We started from a 124-residue nanobody set against the molybdopterin converting factor small subunit from Bacillota, or possibly one domain of it.

The target sequence: MKVKVRLTGLLAASCGFREKIVELPNDFTIAEAITFMNIPVSGIWIKSSVNGSLKNKSYVLQESDELYLFPIGGGG

The starting nanobody: QVQLVESGGGLVQAGGSLKVSCAASGRTVSDYTMAWFRQAPGKEREFVSGINGGGILFYADSVKGRFTISRDNTKNTVSLQMDSLKPEDTAVYYCAAYGTDSGGGLPRGYLIYWGQGTQVTVSS

Predicted structure:
């Protein structure tokens, strides 16, 4: 499954990319993708959206989804 | 930069076992998420198994309980033990490494490195 992963803010700085098409396991949730890619989320609050809509991290990614991960100021 | 070389492919009868290995050079395998993909003729490449930098394991549903991924940091290799093989497991198996490959003065980024593949053929 190919997913376009886009990062902003601290996540982009930490991971060294802003946008990349990544081959991920089929039926991965957003949470599993974060763990698989070693995206450093400890100690920060992040939001996730798919194709422009906010999604819970339990959302199951689909082929050609655009996954956006971005940090937010706490409590958001 | 990392280079990946797969080995251990071959011909095996259904129900048999085979172990494929991926040797990495240039960087330590524990710095990356290491993964196995496979591609049968006329099909899209599909995920098989992976191990992230922290040691968390991932398996495709089609191979759960039959395949075991392992990492040997001393040999800088990742291996896939394949048991109870089926004809539908026939494919070229590719090793992949996912991670940030930042050098000091060079703009790198998050990259996916691919090996050249090793053929696994399971006869009925």

Numbering runs sequentially along each chain, without an antibody scheme. The binder's Thr33, Phe47, Phe58 and Tyr98 gathered around target Phe36. Its Tyr110 lay against target Phe17 and Met37, and its framework Arg45 formed a salt bridge with target Glu23. Every structure and every effect on binding here was computed, not measured.

## Trial 1

In G53S/G109S, CDR2's Gly53 had made a backbone hydrogen bond to target Asn38, and CDR3's Gly109 had grazed target Cys15 and Gly16. The predicted outcome was a more stable complex, and this became our reference, the design to beat. Ser53 added a hydrogen bond to target Asn38, while binder Ala35 and Thr100 gained packing. The new hydroxyl may have helped, but neither substitution was tested alone.

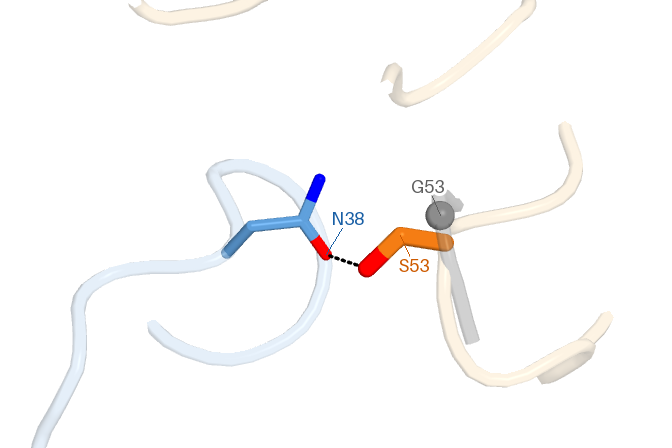
G53S beside target Asn38, with the old side chain gray, the new orange and the target blue. Dashes in these pictures mark polar contacts in a single prediction; a bond that most other predictions lack is treated as absent in the text.

## Trial 2

Y32I/Y98R/R108K changed Tyr32, which brushed target Asn38; Tyr98, which touched target Val22, Glu23 and Phe36; and Arg108, hydrogen-bonded to target Ser14. In this variant, the predicted interaction was greatly weakened. No reliable pose emerged, perhaps because arginine put a charge against a hydrophobic patch.

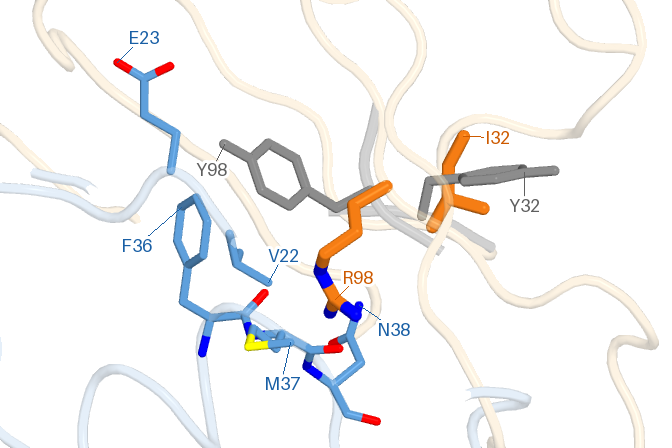
Y98R and Y32I overlaid on the reference pose, near target Val22, Phe36 and Asn38.

## Trial 3

T100I/S102I/I112E lay within CDR3. Thr100 had bonded to and leaned on target Cys15, Ser102 had no steady partner, and Ile112 had skimmed target Val22. Honestly, this mutant looked like an improvement in the prediction, and it became the reference. Ile100 packed against target Cys15 and Pro40, and Glu112 hydrogen-bonded to target Glu23's backbone. Binder Pro107 and Tyr98 gained packing, though Arg45 lost its salt bridge. Better nonpolar coverage may explain the gain.

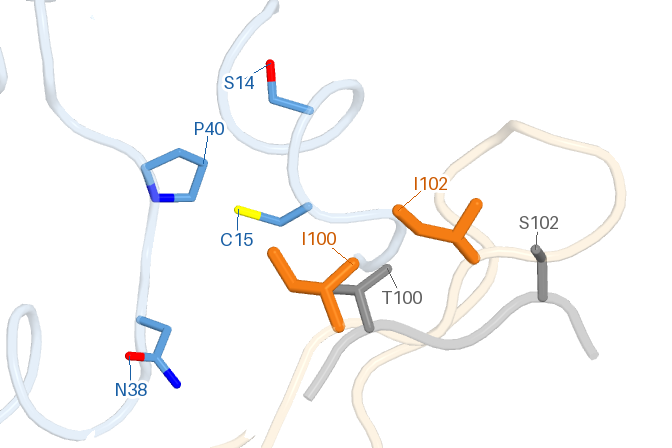
T100I and S102I with target Cys15 and Pro40.

## Trial 4

P107G/E112A replaced the proline resting on target Ser14, Cys15 and Gly16, and the glutamate bonded to target Glu23. The computed outcome was a strongly destabilized complex. Neither new residue held a contact, and Arg45's returning salt bridge did not compensate. Glycine may also have loosened CDR3.

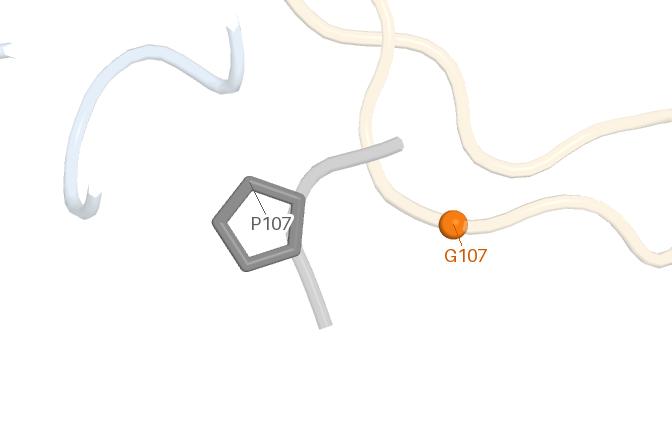
P107G, with the reference binder overlaid on the new pose.

## Trial 5

Before I100Y/S109A, Ile100 touched target Cys15 and Pro40, and Ser109 shared a backbone hydrogen bond with target Gly16. The modelled interaction was much weakened. Ala109 kept that bond, but Tyr100 traded target Pro40 for Phe17 and bonded to target Met37, while binder Tyr110 lost its bond there. The two tyrosines may have competed.

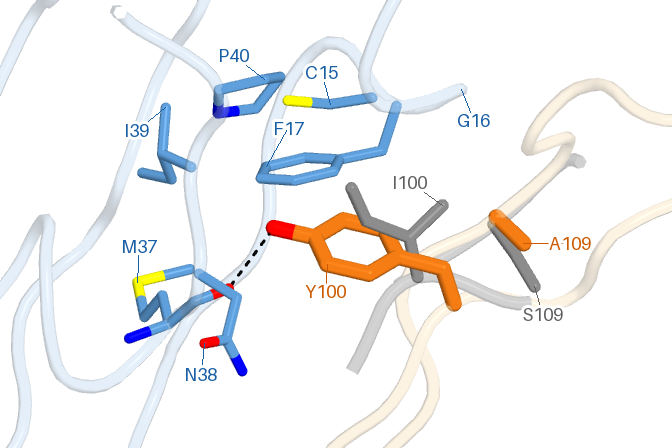
I100Y/S109A with target Gly16, Phe17, Met37 and Pro40.

## Trial 6

Y32I/L111D/E112Q involved Tyr32, barely reaching target Asn38; Leu111, without a steady contact; and Glu112, bonded to target Glu23. The mutant looked like a big step backward in predicted binding. Yet Gln112 kept the bond and added packing, and Asp111 just grazed target Lys20. The contacts did not explain the drop.

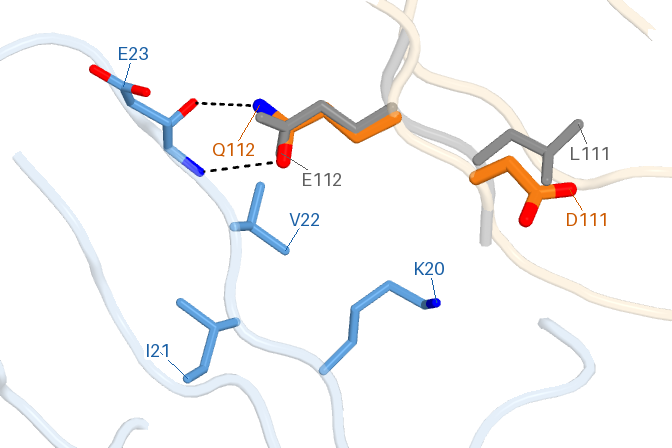
E112Q and L111D with target Lys20, Val22 and Glu23.

## Trial 7

In T33N/F58G/S109K, Thr33 had bonded to target Phe36 and Asn38, Phe58 had covered target Phe28, Thr35 and Phe36, and Ser109 had bonded to target Gly16. The predicted outcome was severe destabilization, with no trustworthy pose. Removing the ring from that aromatic cluster was one plausible cause.

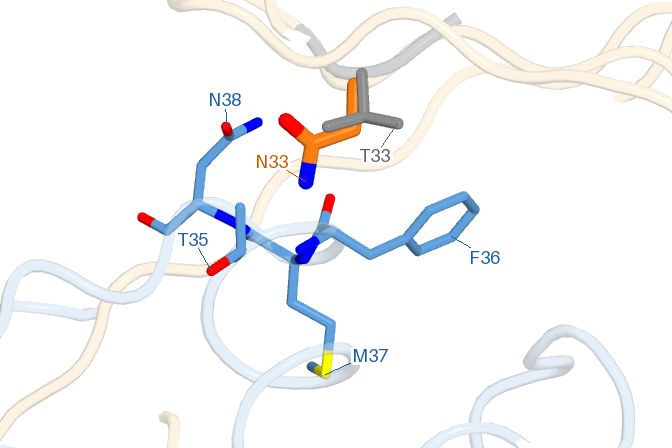
T33N overlaid on the reference pose, near target Phe36 and Asn38.

## Trial 8

F58L/P107V/Y110W altered Phe58 in the aromatic cluster, Pro107 on the target's Ser14–Gly16 loop, and Tyr110 on target Phe17, Lys20 and Met37. The computed interaction was sharply weakened, and the binder could not be placed confidently. The replacements were all hydrophobic, so shape or the tyrosine hydroxyl probably mattered.

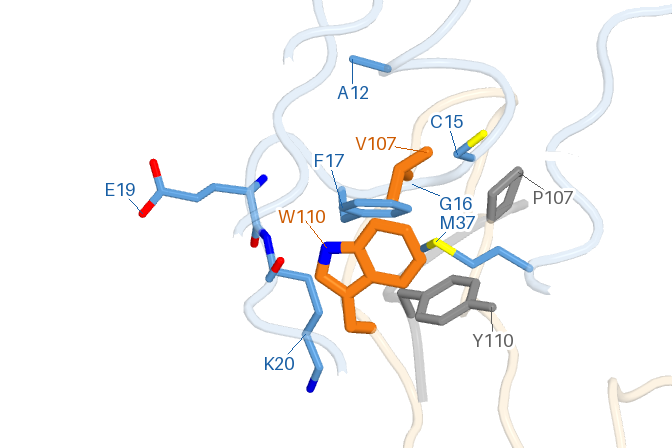
Y110W and P107V overlaid on the reference pose, near target Cys15, Phe17 and Met37.

## Trial 9

A35Y/F58V changed two binder residues that both touched target Phe36. In the prediction, this looked like a major setback, without a dependable pose. Tyrosine may have crowded the site, or valine left it underfilled.

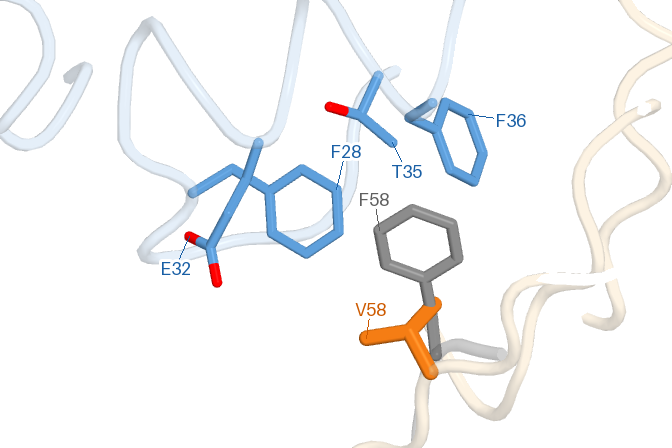
F58V overlaid on the reference pose, near target Phe28 and Phe36.

## Trial 10

Y32K/N52P replaced Tyr32, at the edge of target Asn38, and Asn52, bonded to target Thr35's backbone. The modelled outcome was a less stable complex. Both newcomers only brushed the target, and binder Ser53 and Ile56 lost their contacts. Proline cannot donate a hydrogen bond and may have reshaped CDR2.

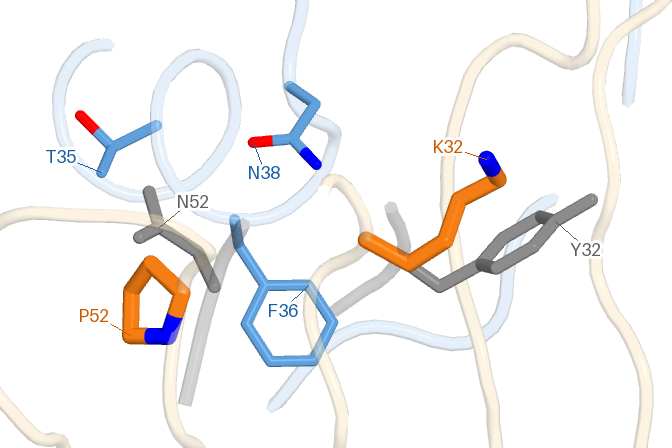
N52P and Y32K with target Thr35 and Asn38.

## Trial 11

Before S53G/F58I/P107A, Ser53 bonded to target Asn38, Phe58 sat in the aromatic cluster, and Pro107 covered target Ser14 through Gly16. The predicted interaction was greatly weakened. The pose shifted, Ile58 retained only target Phe28, and Gly53 and Ala107 disengaged. Trimming several supports together probably let the binder slide.

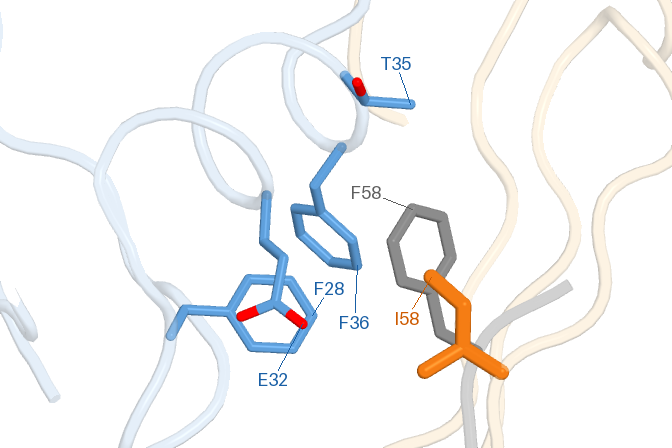
F58I with target Phe28, Thr35 and Phe36.

## Trial 12

In A35P/S53N/F58E, Ala35 and Phe58 had touched target Phe36, and Ser53 target Asn38. Frankly, the mutant looked far worse computationally, and no convincing pose appeared. A carboxylate among aromatic rings, or a proline straining the backbone, could have been responsible.

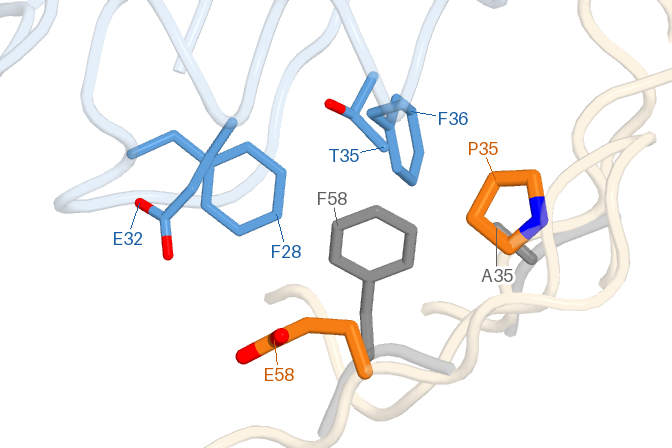
F58E and A35P overlaid on the reference pose, near target Phe28 and Phe36.

## Trial 13

T33L/I100Y/Y110A changed Thr33 on target Phe36, Ile100 on target Cys15 and Pro40, and Tyr110 on target Phe17 and Met37. The predicted outcome was a far less stable complex, its arrangement uncertain. Losing the Tyr110 ring and Thr33 hydroxyl likely contributed.

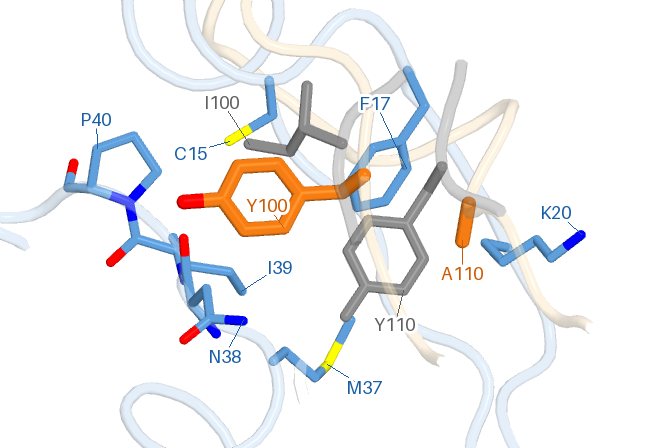
I100Y and Y110A overlaid on the reference pose, near target Phe17, Met37 and Pro40.

## Trial 14

Y32H/A35Q/P107Y replaced Tyr32 near target Asn38, Ala35 against target Phe36, and Pro107 over target Ser14 through Gly16. The modelled interaction was severely weakened, with no credible pose. Positions 35 and 107 may have lacked room for larger residues.

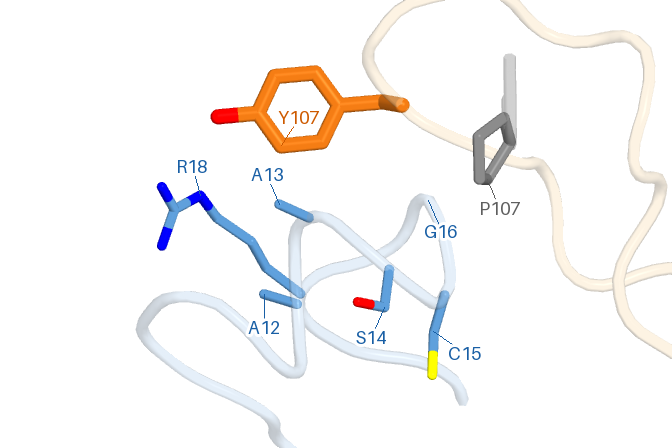
P107Y overlaid on the reference pose, near target Ser14, Cys15 and Gly16.

## Trial 15

S53A/S109G/E112Q changed residues hydrogen-bonded to target Asn38, Gly16 and Glu23, respectively. Honestly, the prediction looked like a wash, and the reference stayed. Ala53 and Gly109 kept their backbone bonds, while Gln112 bonded to the backbone of target Ile21 and Glu23. So the serine hydroxyls seemed dispensable here, and trial 6's loss more likely involved Y32I or L111D.

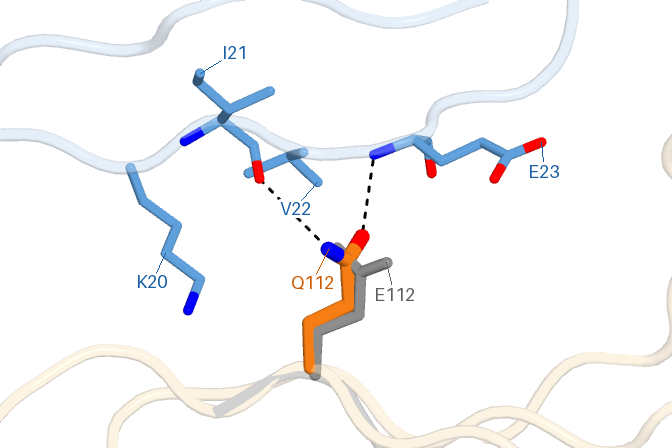
E112Q with target Ile21, Val22 and Glu23.

## Trial 16

In T33W/Y98F/Y110G, Thr33 and Tyr98 had flanked target Phe36, and Tyr110 had covered target Phe17 and Met37. The computed outcome was heavy destabilization. The binder sat differently, with Trp33 near target Trp45 and Phe98 on target Leu10. All three original side chains had offered hydrogen bonds, and their loss may have helped dislodge it.

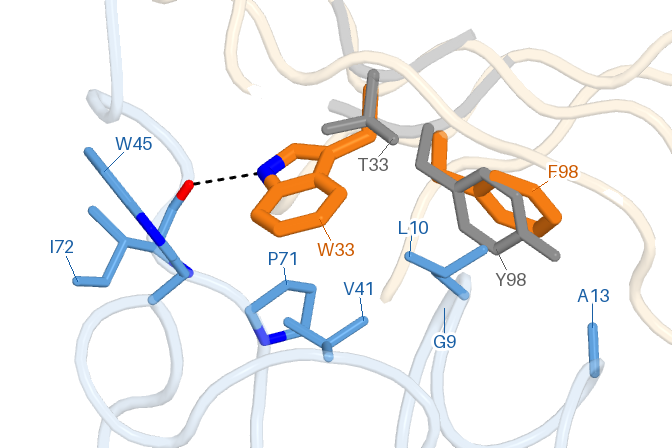
T33W and Y98F near target Leu10 and Trp45, with the reference binder overlaid on the new pose.

## Trial 17

T33Q/S109N/E112N put amides in place of Thr33, bonded to target Phe36 and Asn38; Ser109, bonded to target Gly16; and Glu112, bonded to target Glu23. The predicted interaction was much weakened, leaving no firm pose. Polarity alone apparently could not replace side-chain fit.

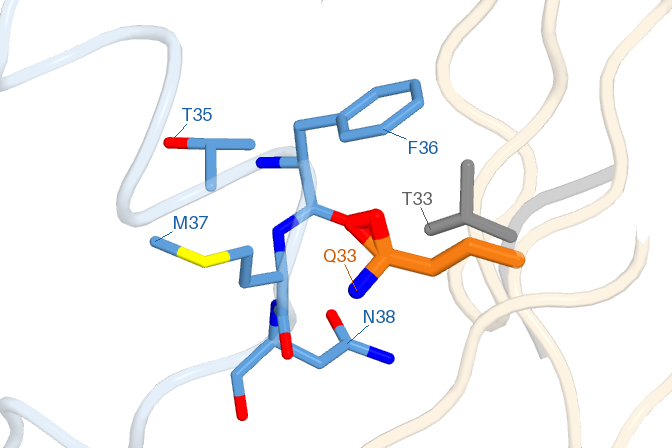
T33Q with target Phe36 and Asn38.

## Trial 18

Y32R/F58D/Y110W altered Tyr32 beside target Asn38, Phe58 in the aromatic cluster, and Tyr110 on target Phe17 and Met37. As modelled, the mutant looked like a long step backward, and its placement was unresolved. Aspartate probably suited the cluster poorly, though tryptophan's bulk could also have hurt.

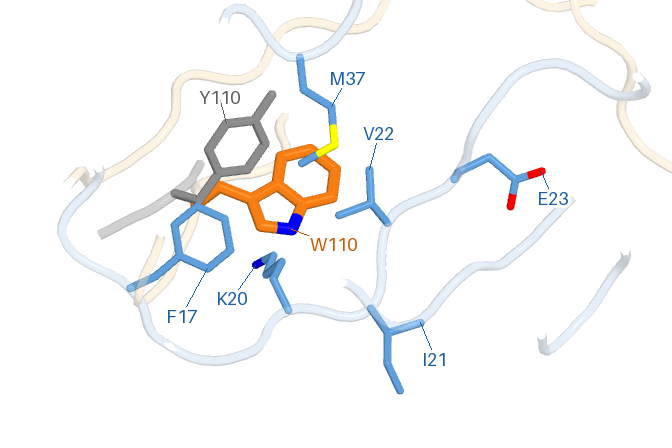
Y110W overlaid on the reference pose, near target Phe17, Lys20 and Met37.

## Trial 19

Before S53D/Y98F/S109H, Ser53 bonded to target Asn38, Tyr98 to target Glu23's backbone, and Ser109 to target Gly16. The predicted outcome was a greatly destabilized complex with no reliable pose. Phenylalanine's missing hydroxyl was a suspect, but no variant isolated it.

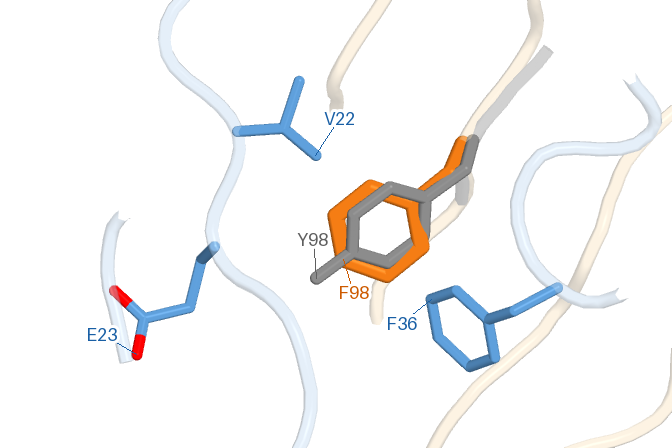
Y98F overlaid on the reference pose, near target Val22, Glu23 and Phe36.

## What the predictions favored

The best design came from trial 3 and carried G53S/T100I/S102I/G109S/I112E. Its predicted binding was far better than the start's, with moderate confidence in the interface.

Its sequence: QVQLVESGGGLVQAGGSLKVSCAASGRTVSDYTMAWFRQAPGKEREFVSGINSGGILFYADSVKGRFTISRDNTKNTVSLQMDSLKPEDTAVYYCAAYGIDIGGGLPRSYLEYWGQGTQVTVSS

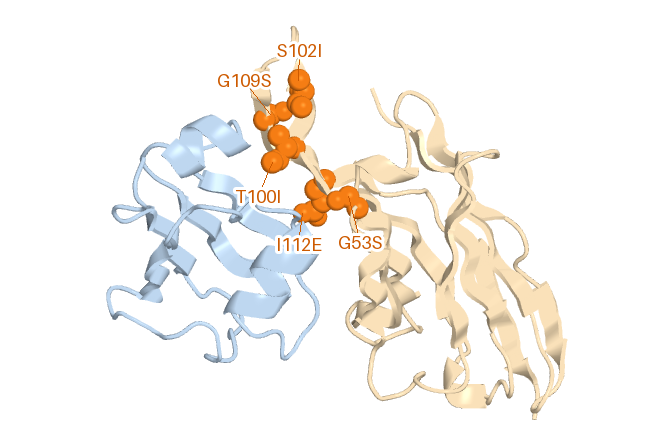
The final complex, target pale blue and binder pale orange, with side chains changed from the start as orange spheres.

So what did this target want? Substitutions always came in groups, so these lessons are inferences. Around target Phe36, the predictions favored a binder with aromatic Phe58 and Tyr98, compact, polar Thr33 and small Ala35, backed by framework Phe47. In CDR3, they favored Tyr110 against target Phe17 and Met37, branched, nonpolar Ile100 between target Cys15 and Pro40, and rigid Pro107 on the Ser14–Gly16 loop of the target.

They also favored side chains that hydrogen-bond to the target's backbone: binder Thr33, Asn52, Tyr98, Tyr110, and glutamate or glutamine at 112. Small residues sufficed at 53 and 109, and Arg45's salt bridge appeared optional. The things to avoid were charge or lost rings in the aromatic cluster, added bulk at 33, 35 or 100, proline at 52, and replacement of Pro107 or Tyr110.